A histidine, the only aromatic residue in the site, sits in a loop at one edge of the surface this binder was modelled against. The target is an XRE family DNA-binding transcriptional regulator from an unclassified Acidovorax.

Target sequence: MAKRVGNPVNPIPVDVHNALQSMADRATVARKARSLTQADLARLSNVGLSTISSIEAGHDGVTLASLLKVLSALDLLDQADQIFCLEKDPALVEYGREKLSKWGRGRR

Starting minibinder, 87 residues: SEEERLEREIEEVLREISEESGQDPEVTESAARNAEEDIPDEERQKEEIRELLAEGPGGITPRTEELIERLFELLRELAEVEEEAAQ

Folding the sequences together gives this model.
Amino acid sequence: MAKRVGNPVNPIPVDVHNALQSMADRATVARKARSLTQADLARLSNVGLSTISSIEAGHDGVTLASLLKVLSALDLLDQADQIFCLEKDPALVEYGREKLSKWGRGRR
Amino acid sequence: SEEERLEREIEEVLREISEESGQDPEVTESAARNAEEDIPDEERQKEEIRELLAEGPGGITPRTEELIERLFELLRELAEVEEEAAQ
Repeated sequence: MAKRVGNPVNPIPVDVHNALQSMADRATVARKARSLTQADLARLSNVGLSTISSIEAGHDGVTLASLLKVLSALDLLDQADQIFCLEKDPALVEYGREKLSKWGRGRR
Repeated sequence: SEEERLEREIEEVLREISEESGQDPEVTESAARNAEEDIPDEERQKEEIRELLAEGPGGITPRTEELIERLFELLRELAEVEEEAAQ
């Protein structure tokens, strides 16, 4: 799994890079606000210390599962519910409206 | 400037650490700076970095130990220069 994470020659757009760094900075603040060292958080999350350090460095090779484990350890896993959520994606809202309109007259 | 020189020396040491341990230089630098902020005792800061590098494929060698000492020496010097500039 780790051996397939990240492609160092795969370019990362500037806005994606900035998003990684912004999230890394917020993760650092969240950990420090709880008075945890990186090693403390690694233990609480059941991930390696290098995983925590990579997240907080904005490294592009961190697995999604590892990130979610860290959020869970911080009691922040509910933040994942905001990713790909219906209310924040006009295309999903339109897709849902289309399906309701298709079934609205023939309700089953 | 002296800050720029120290930053280049830190980059070089991090590159050497990466060659020896296999750990990404940016990850190691971030971990070291966080250790400085979170952990009062420098020897314990170094121990956290040793733990990080031990997770890497190269592990810890006598060369790795020397490089950790050099890294923290440079970080201490940079912190002194940055503190003086902030006055």

All structures and outcomes described here were computed, so they are plausible predictions that no measurement has verified.

At the start, the binder's Asp24 met that histidine, target His59. Binder helix 2 ran past target Ser53, Ala57 and Gln38 to Arg31 and Lys32, while helix 3 covered target Leu49 and Ser50. Each mutant was made from the best design so far, called the template.

## Mutant 1: D24P and L52F

Predicted affinity for the D24P and L52F mutant went up. In the binder's loop, Pro24 gave up the aspartate's hydrogen bond to target His59 but still rested against it. On helix 3, Phe52 kept the leucine's contacts with target Leu49 and Ser50 and also reached Ser53, while binder Glu48 gained contact with target Ala39. A stiffer loop or broader packing could explain the gain. Both substitutions were carried forward.

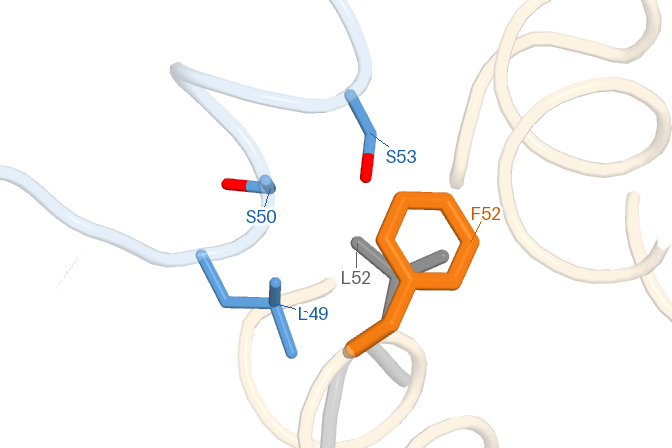
L52F beside target Leu49, Ser50 and Ser53, with the old side chain gray, the new one orange and target residues blue. Here and below, any dashes link polar atoms that lie close in one sampled model; the description keeps to bonds found in a majority of the models.

## Mutant 2: E26V and V27H

Our model estimated that E26V with V27H sharply diminished binding, leaving no reliable placement for the binder. On helix 2, Glu26 had only grazed target Ala57, whereas Val27 had nestled among target Ser53, Ser54, Ala57 and His59. A larger, polar histidine may not have fitted there, though neither substitution was tested alone.

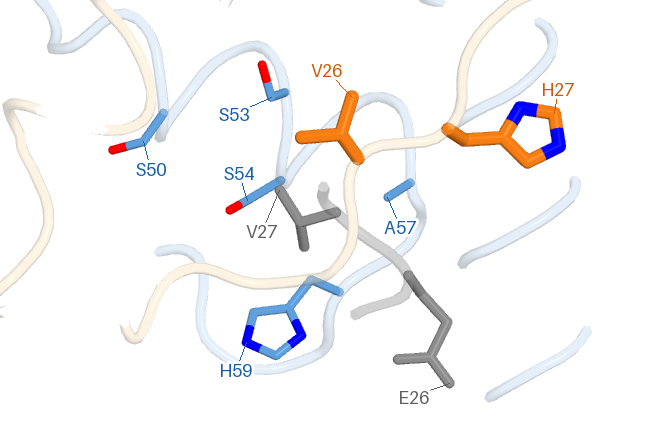
V27H and E26V laid onto the template's pose, with target Ser50, Ser53, Ser54, Ala57 and His59.

## Mutant 3: F52L and E55H

With F52L and E55H, the complex was predicted to form far less readily, and no dependable structure emerged. One substitution removed the ring that had reached target Ser53. The other removed a helix 3 glutamate that had hydrogen-bonded to the backbone of target Leu49 and Ser50 and to the Ser50 side chain. Histidine probably could not reproduce that arrangement.

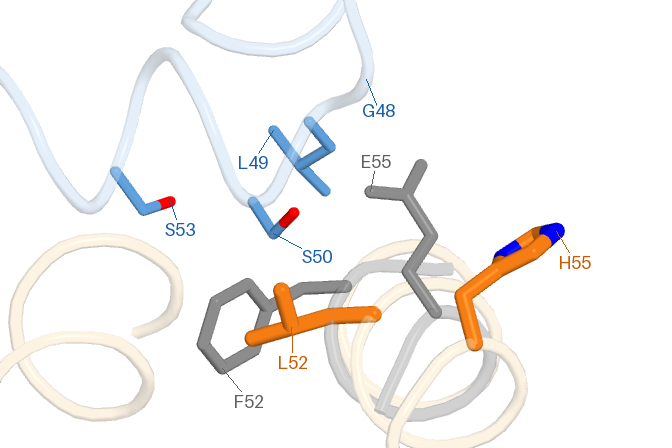
F52L and E55H with target Gly48, Leu49, Ser50 and Ser53.

## Mutant 4: Q23F

When Q23F was made, modelled binding went up. The binder's loop glutamine had hardly met target Ser50, but phenylalanine lay against it, presumably offering a broader surface. Nearby, binder Ser30 gained hydrogen bonds to target Gln38 and the Ser53 backbone, and contact with target Ala57 passed from binder Val27 to Glu26. Q23F joined the template.

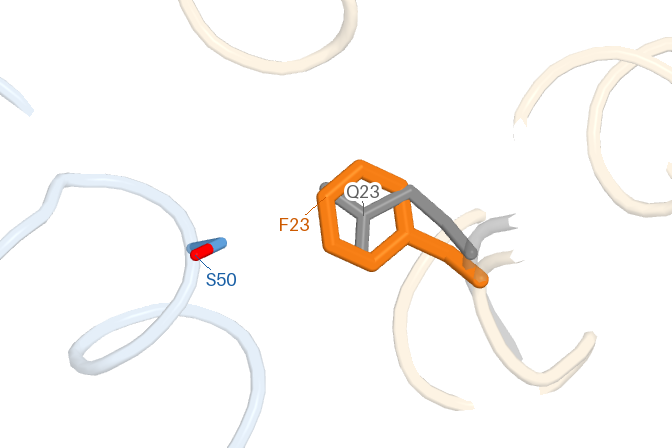
Q23F next to target Ser50.

## Mutant 5: S30N and E48Q

Predicted affinity rose with S30N and E48Q. On helix 2, Asn30 kept the hydrogen bond to target Gln38, exchanged the backbone bond at target Ser53 for one at Glu56, and touched Ser53, Glu56 and Ala57. On helix 3, Gln48 stayed against target Ala39 and added a hydrogen bond to Thr37. Binder Glu26 left target Ala57. Amides both donate and accept hydrogen bonds, which may have suited these polar partners. The pair entered the template.

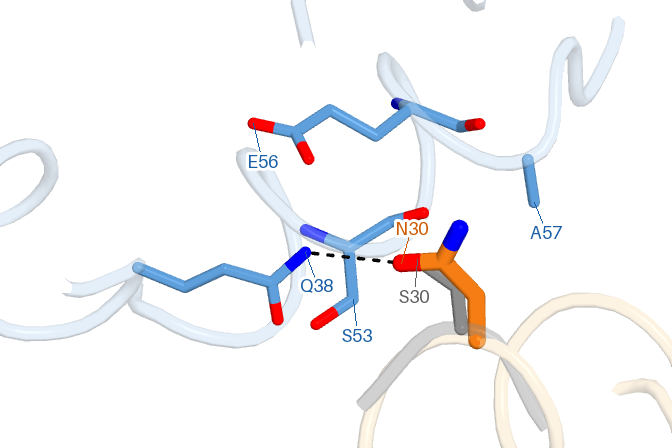
S30N among target Gln38, Ser53, Glu56 and Ala57.

## Mutant 6: N34W and E51W

The model estimated that N34W with E51W greatly weakened binding, and it could not place the binder with confidence. Asn34 on helix 2 had hydrogen-bonded to target Arg31 and Lys32 and touched Gln38, while Glu51 on helix 3 had leaned on target Leu49. Either tryptophan might have crowded the interface.

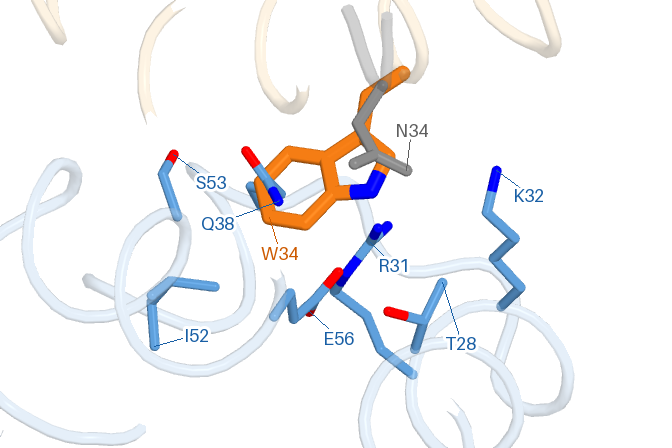
N34W laid onto the template's pose, with target residues including Arg31, Lys32 and Gln38.

## Mutant 7: R44E and I60V

After R44E and I60V, the complex was expected to form about as readily as before. Neither binder position, 44 on helix 3 or 60 in a loop, held a steady target contact with either side chain. Binder Pro24 lost touch with target His59 at no apparent cost. The template was unchanged.

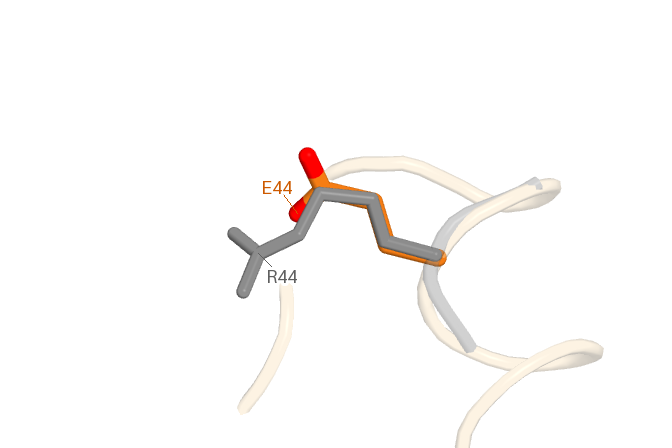
R44E, with no target residue close enough to draw.

## Mutant 8: E37Y and E55M

Making E37Y and E55M sent predicted binding steeply down. On helix 2, the salt bridge from Glu37 to target Lys32 gave way to a glancing tyrosine contact. Binder Met55 still covered target Gly48, Leu49 and Ser50 but made none of the glutamate's hydrogen bonds. Packing apparently could not replace the polar interactions, although the loss could not be assigned to one position.

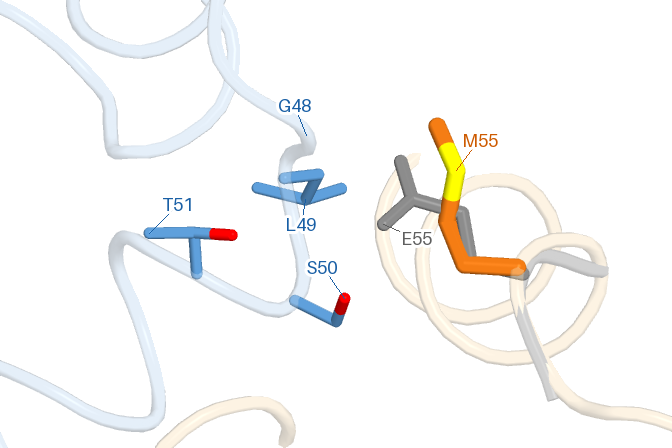
E55M beside target Gly48, Leu49, Ser50 and Thr51.

## Mutant 9: L53G

Predicted affinity for the L53G mutant stayed about the same. This helix 3 position had no lasting target contact before or after, and binder Pro24 again slipped off target His59. Glycine generally destabilizes helices, but no binding penalty showed here. The substitution was not kept.

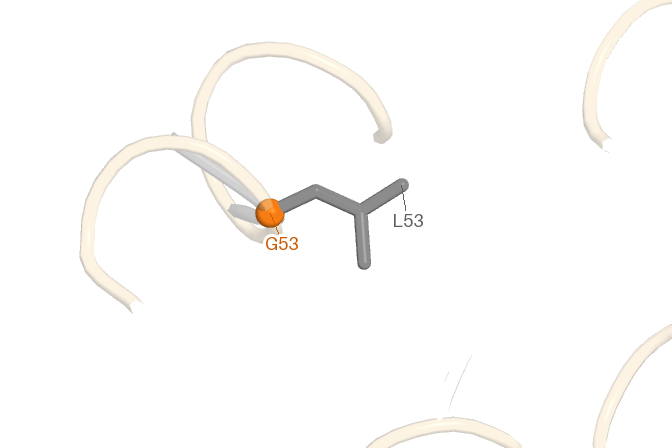
L53G, with no target residue within drawing range.

## Mutant 10: E26D and N30F

By our model's estimate, E26D with N30F severely diminished binding, and no trustworthy bound arrangement was found. In the template, binder Glu26 had hydrogen-bonded to target His59, and binder Asn30 to target Gln38 and the Glu56 backbone. Aspartate may have fallen short of its partner, while phenylalanine brought bulk without the amide's bonding groups.

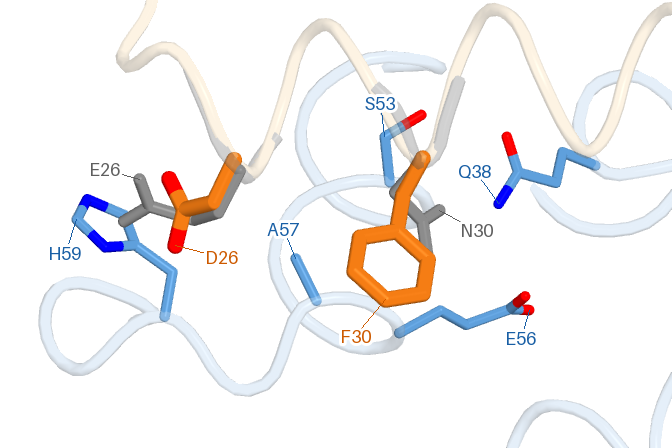
N30F and E26D with target Gln38, Ser53, Glu56, Ala57 and His59.

## Mutant 11: E3I and E29D

With E3I and E29D in the binder, the modelled complex formed about as readily. Position 3 on helix 1 and position 29 on helix 2 made no consistent target contact in either form, which probably explained the indifference. Neither substitution was retained.

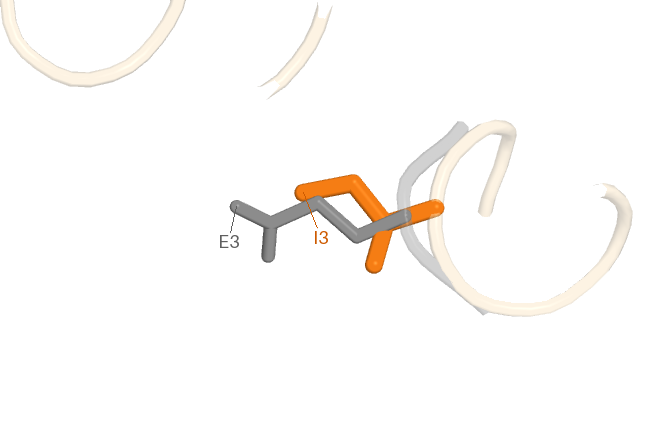
E3I, with no target residue near enough to show.

## Mutant 12: V81A

When V81A was made, computed binding stayed roughly level, and the template stood. Neither valine nor alanine engaged the target from this helix 4 position. The hydrogen bond between binder Gln48 and target Thr37 disappeared, suggesting that it contributed little by itself.

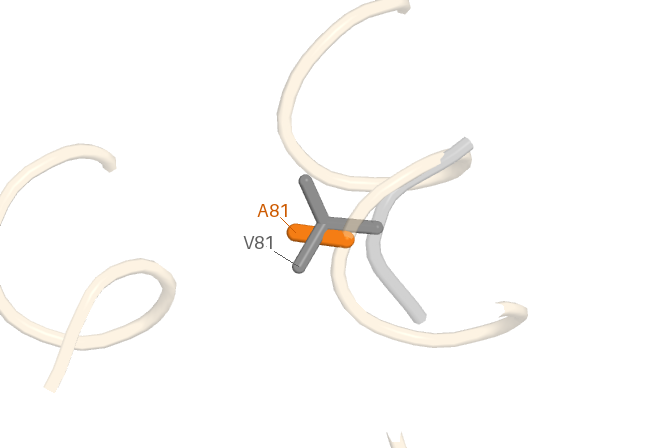
V81A, too distant from the target for any of its residues to appear.

## Mutant 13: A31F and F52L

Predicted affinity fell sharply with A31F and F52L. On helix 2, Ala31 had only brushed target Gln38 and Ser53. Phe31 pressed against both and against target Leu49, and its backbone hydrogen-bonded to Ser53. However, binder Leu52 no longer reached target Ser53, binder Gln48 lost target Thr37 and Ala39, and binder Glu51 lost target Leu49. The new ring may have wedged helix 3 away, but its effect was not separated from that of F52L.

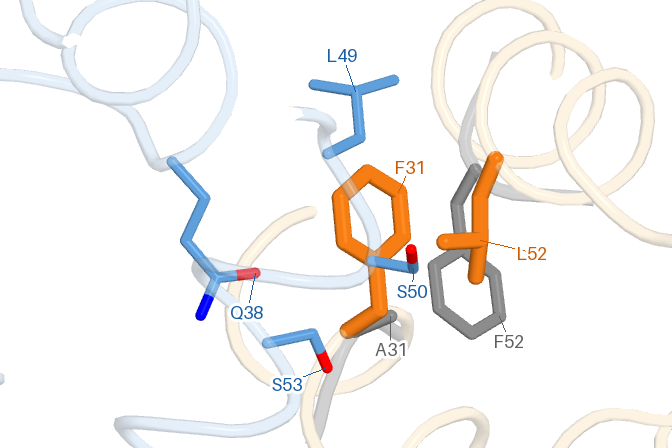
F52L and A31F with target Gln38, Leu49, Ser50 and Ser53.

## Mutant 14: F23W

Our model estimated that F23W diminished binding. Tryptophan in this binder loop lay against target Ser50 just as phenylalanine had, so the contacts did not explain the decline. Phe23 stayed in the template.

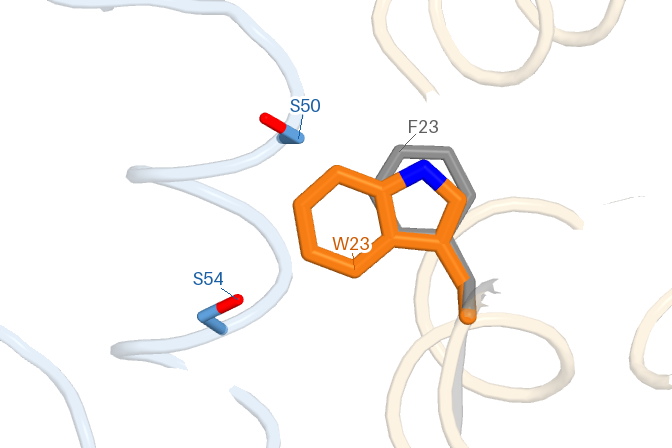
F23W near target Ser50 and Ser54.

## Mutant 15: N30S and F52L

With the reversions N30S and F52L, the complex was predicted to form less readily. Binder Ser30 still bonded to target Gln38 but traded the Glu56 backbone for that of Ser53, and binder Leu52 lost contact with target Ser53. Binder Gln48 shifted from target Thr37 toward Leu49 and the Ala39 backbone, binder Glu55 stopped packing against target Ser50, and binder Glu26 regained target Ala57. The smaller side chains probably fitted less closely.

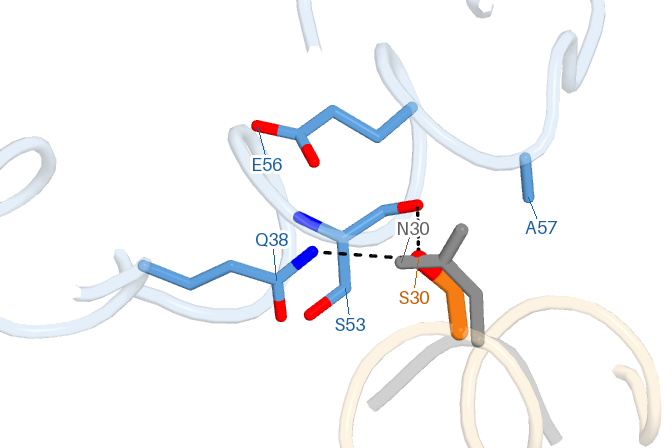
N30S among target Gln38, Ser53, Glu56 and Ala57.

## Mutant 16: N30Q

Making N30Q lowered predicted binding greatly. Binder Gln30 kept the hydrogen bond to the target's Glu56 backbone and still touched Glu56 and Ala57, but lost the bond to Gln38 and the contact with Ser53. Binder Gln48 also lost its bond to target Thr37. One extra methylene apparently put the amide out of position to bridge target Gln38 and Glu56.

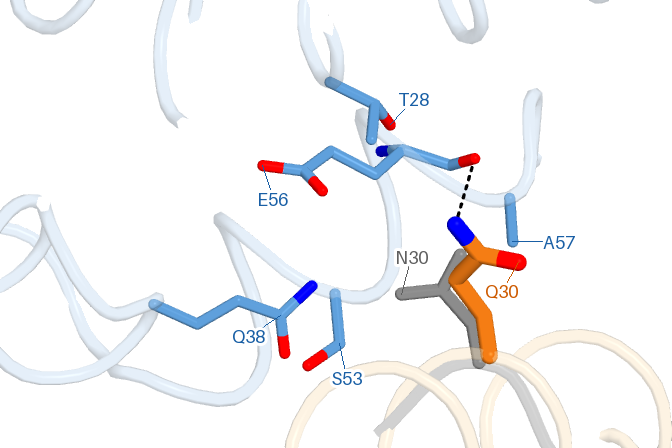
N30Q with target Thr28, Gln38, Ser53, Glu56 and Ala57.

## The final design and what the target favors

The best design was mutant 5, carrying Q23F, D24P, S30N, E48Q and L52F. It was predicted to bind far better than the start, with a confidently modelled interface.

Final sequence: SEEERLEREIEEVLREISEESGFPPEVTENAARNAEEDIPDEERQKEQIREFLAEGPGGITPRTEELIERLFELLRELAEVEEEAAQ

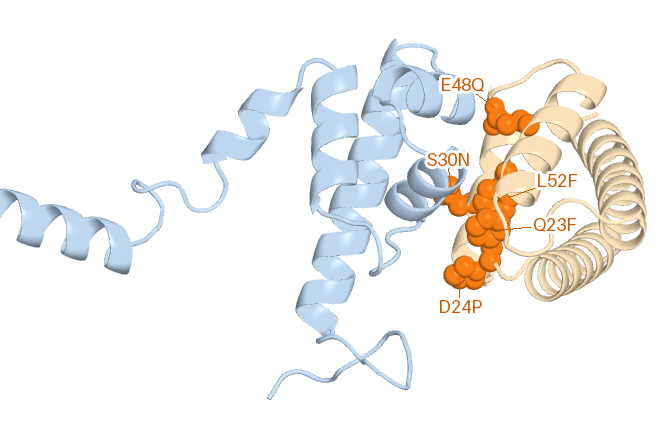
The final complex, with the target pale blue, the binder pale orange and side chains that differ from the start as orange spheres.

The predictions favored phenylalanine at binder position 23, against target Ser50, and asparagine at position 30, bridging target Gln38 and the Glu56 backbone. Single substitutions supported both choices. Binder Phe52, spanning target Leu49, Ser50 and Ser53, also appeared preferable to leucine, though it was only changed in pairs. Binder Pro24 and Gln48 arrived in improved mutants, but their respective contacts with target His59 and Thr37 seemed dispensable.

Paired substitutions also favored keeping a compact Val27 and the binder's polar anchors: Glu55 bonded to target Leu49 and Ser50, Asn34 and Glu37 at the basic patch of target Arg31 and Lys32, and Glu26 at target His59. Binder Asp38 formed salt bridges with that patch but was never varied. The predictions argued against larger side chains at binder positions 23 and 30 and, less certainly, against added bulk at 27, 31, 34 and 51 or removal of the carboxylates at 37 and 55. Substitutions away from the interface offered no predicted gain.